Minibinder mutations against a WYL domain-containing protein

The target was the WYL domain-containing protein from Malonomonas rubra, possibly just one domain of it.

Target sequence: MNFTELISQAGRQRRTVRLTFRGKVDEQQVESAELEPYNTREFGGKVSLFCLDVERCVCLNVDLASIIDAEITNHSFKPRFPVAF

Starting binder sequence: SSERDREIAKRIAREILEYIEDNEKIIDVLREAAEHVEKFGKEDVENLIKILLYLLKKKKDKDVRRQIRNLLVIAGFYNGPFYDEVEEILRKN

The two are predicted to dock like this:
Amino acid sequence: MNFTELISQAGRQRRTVRLTFRGKVDEQQVESAELEPYNTREFGGKVSLFCLDVERCVCLNVDLASIIDAEITNHSFKPRFPVAF
Amino acid sequence: SSERDREIAKRIAREILEYIEDNEKIIDVLREAAEHVEKFGKEDVENLIKILLYLLKKKKDKDVRRQIRNLLVIAGFYNGPFYDEVEEILRKN
């Protein structure tokens, strides 16, 4: 499933995304987080999402290929970085 | 932007090392760096990453470590040649 357009739309609308994705260390571990999405870029054939985990207050680079599900939330965010979708 | 950005990068590198024993001040410098690192030149980013790796191995305070890791994430994302190196640093530390 291609979540790129949904995530880009959320970023442009300044809405957070509830993301379900596979962990980097243990790929069988499924993680869920509410994220502020900022930008995507391609690195060596992989597309990476730069975002901020709102609950942990940490920046993340998430591989789009690891995403299982994405939903735009009804929560707004005030960007800390340029939203550049 | 390149001359001013270079001066900012040099000052930030200097202040990180100067405030290495002051957790509150170093966090403020790391936050400032995060706001500017997308504009830094390749040489300045390379130097910053080396300093941040050193800090990540030295500093134990969880709030300082979180700011170092946040800055590394941003630096790697906006400076593509360093993306894989940064992700490896984050995985190992």

All structures and binding effects were computed predictions, not experimental measurements.

1. The first candidate carried Arg66→Gln/Phe77→Ile, both in binder helix 4. Arg66 had rested against target Val58, while Phe77 had contacted target Asn39, Thr40, Arg41, Phe43, Phe50 and Asn61. The mutations severely compromised predicted affinity relative to the starting design, which remained the baseline. No reliable binding mode emerged. Isoleucine may have filled the broad phenylalanine site poorly, though either change could have been responsible.

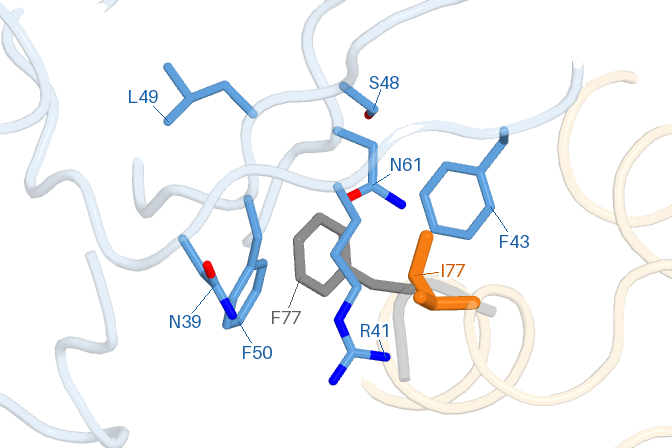
Phe77→Ile overlaid on the baseline pose, with the old side chain gray, the new one orange and target residues, including Arg41, Phe43 and Phe50, blue. In every panel, a dashed line is a polar contact in that particular model; the text goes by what most predictions agree on, which may be fewer bonds.

2. Arg66→Phe/Glu87→Arg changed the contact with target Val58 and a helix 5 glutamate that had formed a salt bridge with target Lys24 and a hydrogen bond with Asn61. Predicted binding went down sharply, and the binder could not be placed with confidence. Arginine would have put a positive charge beside Lys24, plausibly turning attraction into repulsion.

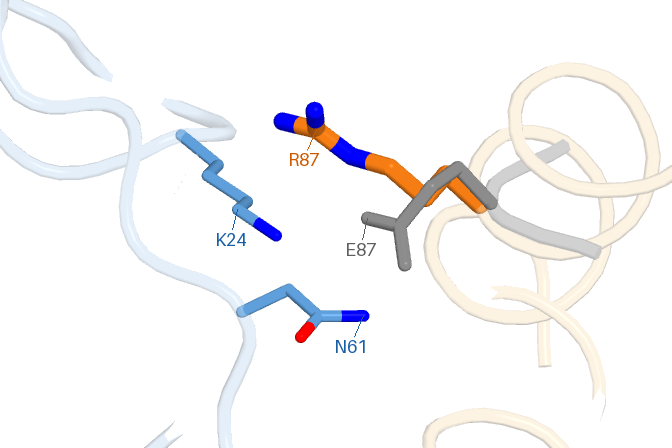
Glu87→Arg overlaid on the baseline pose, beside target Lys24 and Asn61.

3. In Asp5→Gln/Ile27→Glu/Tyr78→Gly, only Tyr78 of helix 4 had made steady contact, with target Arg41 and Phe50. Predicted affinity for this variant fell steeply, leaving no dependable model of the complex. Glycine removed an aromatic side chain and may also have loosened the helix, although the other mutations could have contributed.

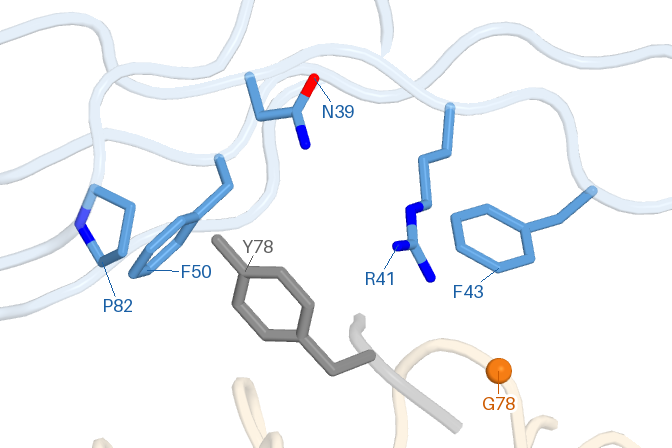
Tyr78→Gly overlaid on the baseline pose, near target Arg41 and Phe50.

4. Val45→Thr/Val73→Thr replaced two valines. Val45 in helix 3 had no lasting target contact; Val73 in helix 4 had touched target Phe50, Cys59 and Leu60. The modelled association seemed to improve, and this candidate became the baseline. Thr73 kept Cys59, Leu60 and a backbone hydrogen bond to target Asn61 but left Phe50, while binder Asn70 stopped packing against Cys59. A similarly sized, more polar residue may have suited position 73, but the contacts did not explain the gain.

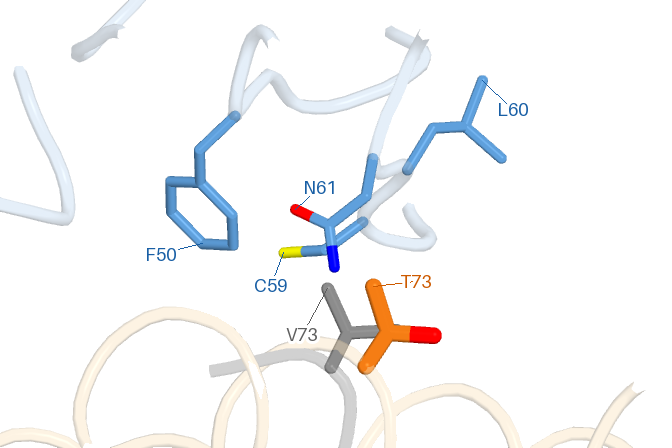
Val73→Thr among target Phe50, Cys59, Leu60 and Asn61.

5. Arg66→Ile/Tyr78→Ser/Tyr83→Asn altered helices 4 and 5. In the baseline, Arg66 met target Val58, Tyr78 met target Phe50 and Phe81, and Tyr83 lay against target Phe43, Ser48 and Asn61, hydrogen bonding to Ser48. The candidate was predicted to rank far below the baseline as a binder. Its position on the target was unresolved, perhaps because small polar residues could not replace the two rings.

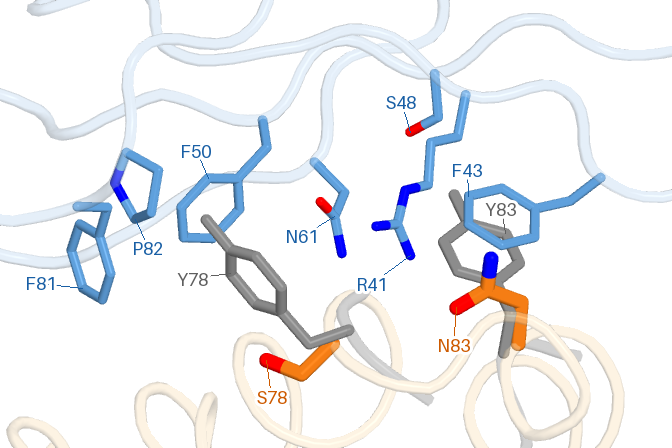
Tyr83→Asn/Tyr78→Ser overlaid on the baseline pose, with target Phe43, Ser48, Phe50 and Phe81.

6. Arg66→Gln/Phe77→Asn replaced the arginine next to target Val58 and the ring among target Arg41, Phe43 and Phe50. These mutations greatly compromised computed affinity, and no trustworthy pose resulted. Asparagine was probably too small and polar for the ring's site, but Gln66, shared with candidate 1, remained an alternative explanation.

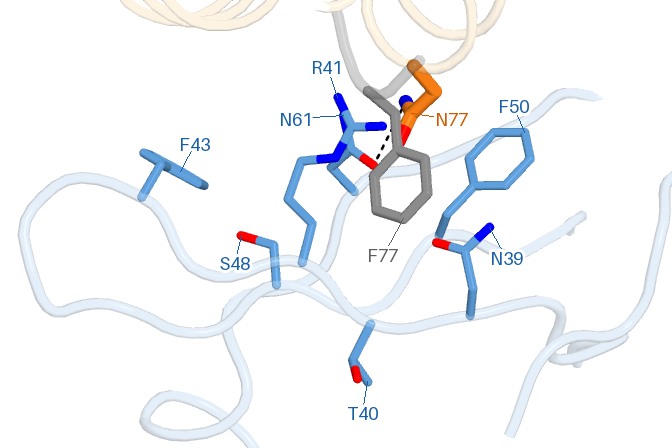
Phe77→Asn with target Asn39, Arg41, Phe43 and Phe50.

7. Tyr19→Phe/Thr73→Val paired a helix 1 change outside the interface with a reversal at Thr73, which had touched target Cys59 and Leu60. Predicted binding went down. Val73 regained target Phe50, and binder Asn70 gained packing against target Cys59 and a hydrogen bond to the Cys57 backbone, so added contacts did not ensure a better prediction. Together with candidate 4, this suggested a preference for threonine, though neither candidate changed position 73 alone.

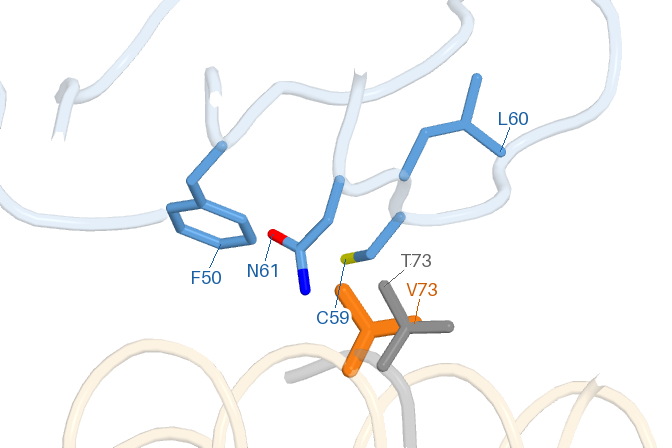
Thr73→Val beside target Phe50, Cys59 and Leu60.

8. Ala33→Gly/Ile74→Val shortened two side chains. Ala33 in helix 2 had no steady target partner, whereas Ile74 in helix 4 had nestled against target Phe50, Cys59 and Phe81. Predicted affinity for the variant declined. Val74 lost Cys59, although binder Glu38, Asn70 and Tyr78 picked up target Pro82, Cys59 and Arg41, respectively. Looser hydrophobic packing or a glycine-weakened helix could have accounted for the decline.

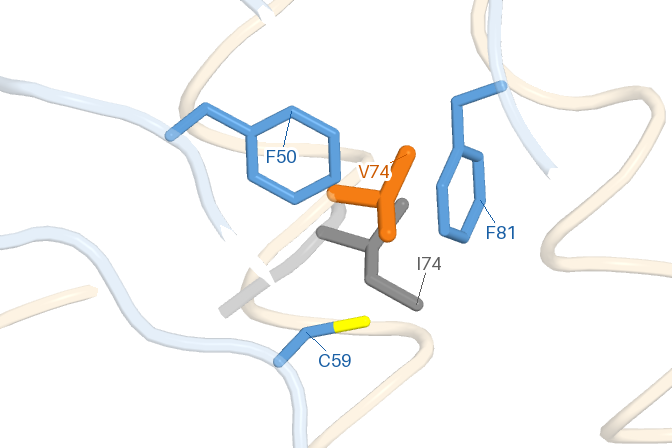
Ile74→Val with target Phe50, Cys59 and Phe81.

9. Ile74→Val/Phe77→Leu changed two residues that had shared target Phe50, with Phe77 also reaching the target strand from Asn39 to Phe43. The modelled association seemed to deteriorate drastically, and no convincing bound arrangement was found. Both replacements were hydrophobic, which suggested that size and shape mattered here as well.

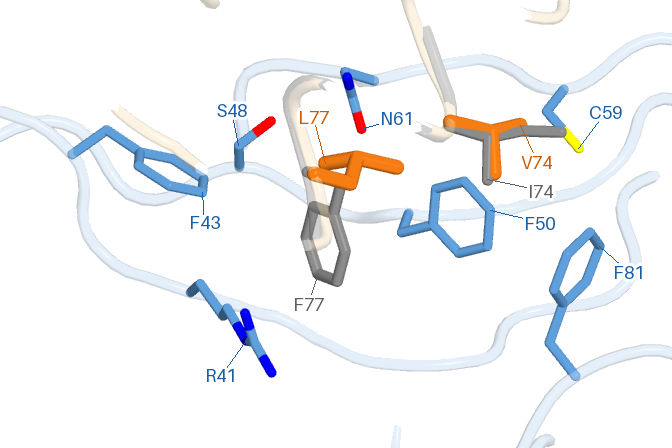
Phe77→Leu/Ile74→Val overlaid on the baseline pose, with target Phe43, Phe50, Cys59 and Phe81.

10. Glu38→Tyr/Asp84→Glu altered the interface edges. Glu38 in helix 2 had only grazed target Phe81, and Asp84 in helix 5 had no regular contact. This candidate was predicted to rank far above the baseline as a binder, and replaced it. Tyr38 lay against target Phe81 and Pro82, Glu84 brushed target Phe43 and Gly44, and binder Arg66 gained a hydrogen bond to the backbone of target Arg56. Aromatic rings pack well against phenylalanine and proline, offering a plausible reason, although the two mutations were not separated.

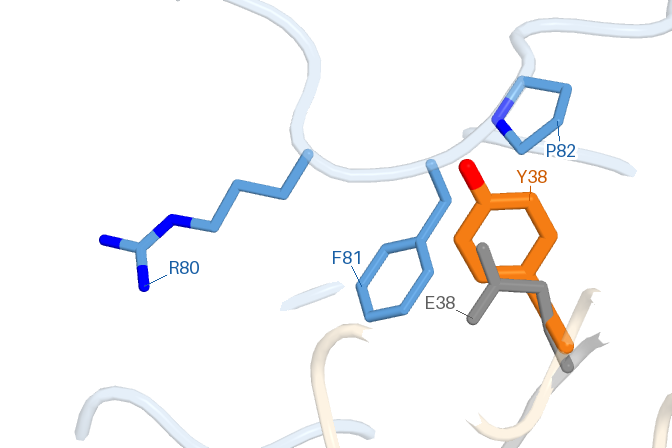
Glu38→Tyr beside target Arg80, Phe81 and Pro82.

11. Next came Asn70→Glu/Phe77→Tyr/Tyr83→Met. Asn70 in helix 4 had touched target Val58 and hydrogen bonded to the Cys59 backbone; both rings had contacted target Phe43 and Asn61. The mutations heavily compromised predicted affinity. Glu70 kept its bond but left Val58, Tyr77 hydrogen bonded to target Asn39 but lost Thr40 and Phe43, and Met83 lacked the bond to target Ser48. Binder Arg66 also lost its contacts, while binder Arg91 reached target Val25. The new contacts apparently did not repay these losses.

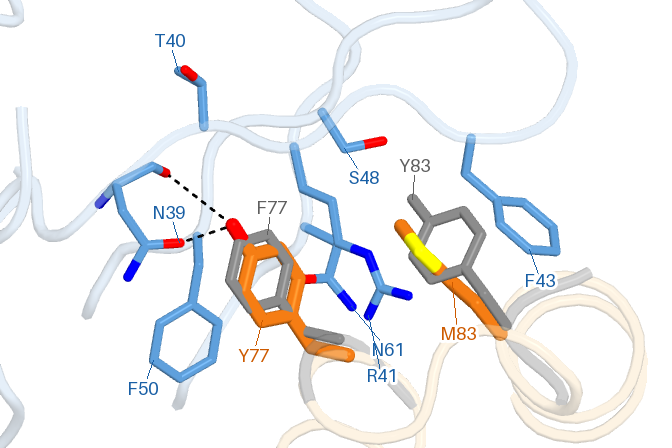
Phe77→Tyr/Tyr83→Met with target Asn39, Phe43, Ser48 and Asn61.

12. Arg66→His/Ile74→Arg replaced the partner of target Arg56 and Val58 and the isoleucine against target Phe50, Cys59 and Phe81. Computed binding dropped greatly, with no well-defined complex. A long, charged side chain probably fitted the hydrophobic patch poorly, and histidine may have been too short to reach Arg56.

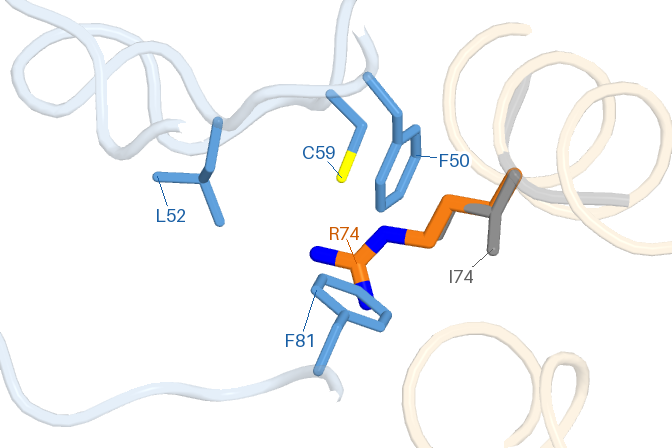
Ile74→Arg overlaid on the baseline pose, among target Phe50, Leu52, Cys59 and Phe81.

13. Tyr38→Glu/Asn70→Gly/Tyr83→Asp changed residues that had engaged, respectively, target Phe81 and Pro82; Val58 and Cys59; and Phe43, Ser48 and Asn61. Predicted affinity went far down, and the binder's placement was uncertain. Losing two rings and an amide probably stripped packing and hydrogen bonds from across the interface.

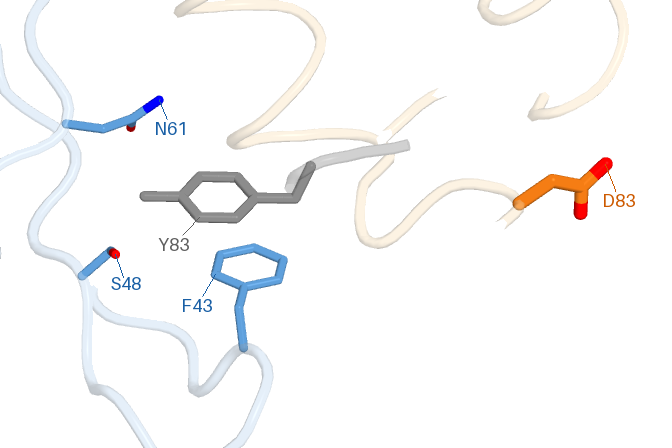
Tyr83→Asp overlaid on the baseline pose, near target Phe43, Ser48 and Asn61.

14. Ile26→Leu/Glu46→Lys/Glu85→Lys affected helices 2, 3 and 5, at positions without persistent target contacts. The modelled association seemed to improve, and all three mutations entered the baseline. The new residues made no steady contacts either, so the interface offered no explanation. Altered internal packing or a more positive overall charge may have helped.

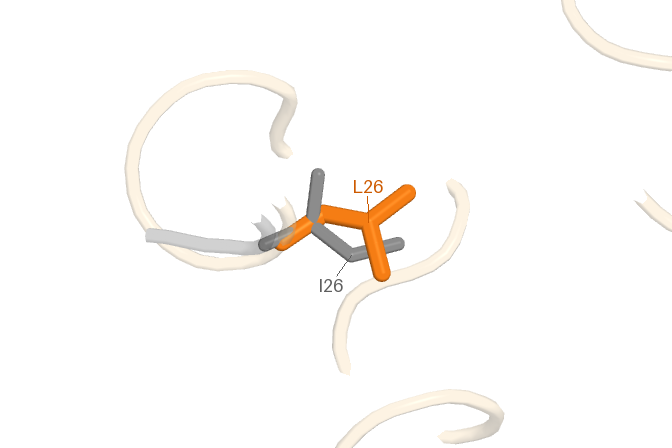
Ile26→Leu, with no target residue close enough to be drawn.

15. Tyr38→Trp/Phe77→Val enlarged the ring against target Phe81 and Pro82 and removed the one among target Arg41, Phe43 and Phe50. The candidate was expected to rank below the baseline as a binder. Trp38 kept both loop contacts, but Val77 retained only Phe50 and its backbone hydrogen bond to Arg41. Binder Arg66, Thr73 and Tyr83 lost hydrogen bonds, although Thr73 and Tyr78 gained other contacts. An underfilled site at position 77 was the likelier cause.

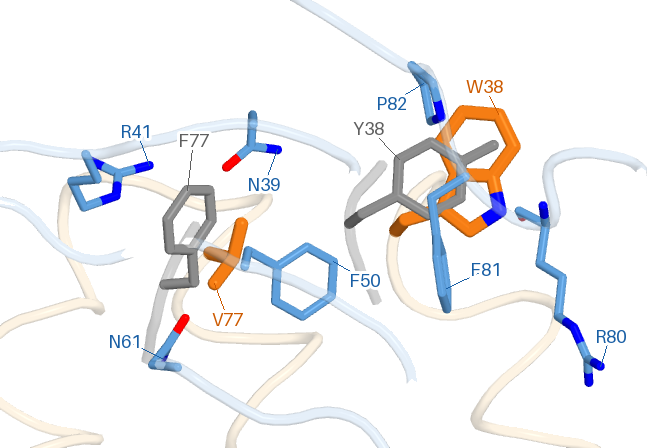
Phe77→Val/Tyr38→Trp with target Arg41, Phe50, Phe81 and Pro82.

16. Ala34→Leu/Tyr83→Asn replaced a helix 2 alanine that had skimmed target Phe81 and the tyrosine at target Phe43, Ser48 and Asn61. The mutations badly compromised predicted affinity, yielding no credible binding mode. Asparagine probably lacked the tyrosine's reach and surface, as in candidate 5, though leucine may also have crowded its neighbours.

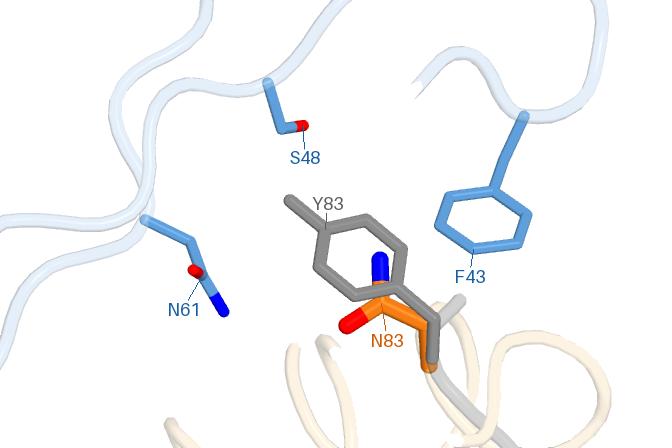
Tyr83→Asn with target Phe43, Ser48 and Asn61.

17. Tyr83→Thr/Arg91→Tyr lay in helix 5. Tyr83 had engaged target Phe43, Ser48 and Asn61, while Arg91 had made slight contact with target Lys24 and Val25. Predicted binding went down steeply. Thr83 kept only Phe43, and Tyr91 settled against Lys24. That peripheral contact apparently could not replace the lost packing and the Ser48 hydrogen bond.

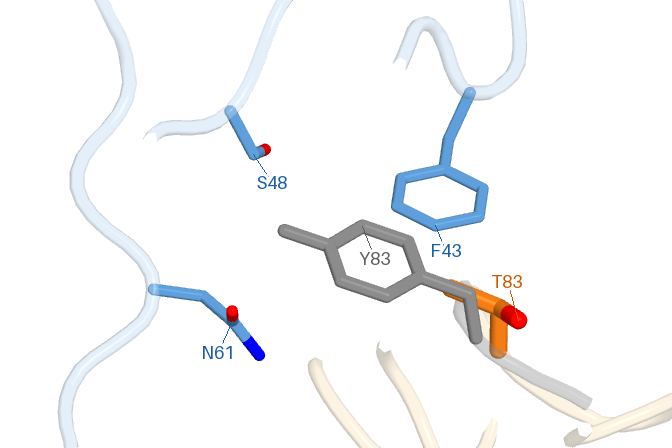
Tyr83→Thr beside target Phe43, Ser48 and Asn61.

The best design overall was candidate 14, predicted to bind far better than the start. It carried Ile26→Leu/Glu38→Tyr/Val45→Thr/Glu46→Lys/Val73→Thr/Asp84→Glu/Glu85→Lys, and its interface was modelled with confidence.

Final binder sequence: SSERDREIAKRIAREILEYIEDNEKLIDVLREAAEHVYKFGKEDTKNLIKILLYLLKKKKDKDVRRQIRNLLTIAGFYNGPFYEKVEEILRKN

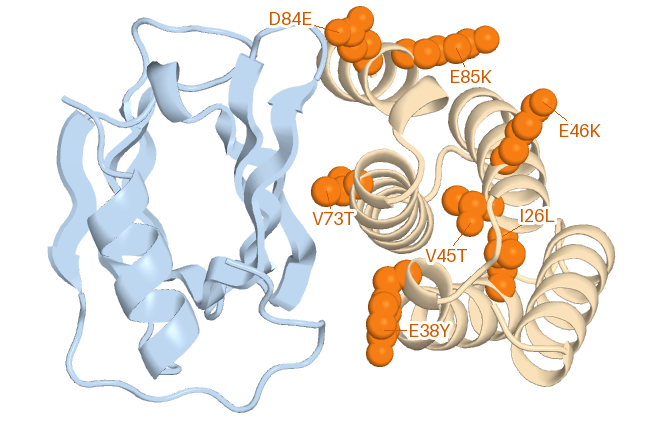
The whole final complex, with the target pale blue, the binder pale orange and side chains that differ from the start as orange spheres.

The predictions favored an interface carried by binder helices 4 and 5, lying mainly against the target's strands. At its centre they favored phenylalanine at binder position 77, among target Arg41, Phe43 and Phe50; isoleucine at 74, against target Phe50, Cys59 and Phe81; and tyrosine at 83, combining packing on target Phe43 with a hydrogen bond to Ser48. Binder Tyr78 added cover over Phe50, a small polar threonine appeared to suit 73, and an aromatic ring at 38 extended the interface to the target loop at Phe81 and Pro82.

Around this core, the favored design used polar side chains. Binder Arg66, Asn70 and Glu84 hydrogen bonded to the target backbone at Arg56, Cys59 and Gly44, respectively, and binder Glu87 paired with target Lys24. Because mutations always came in groups, preferences at single positions remained inferences. With that limit, the predictions argued against replacing Phe77 or Arg66, shrinking Tyr78 or Tyr83, shortening or charging Ile74, reversing the charge at 87, or putting glycine into the binder's helices.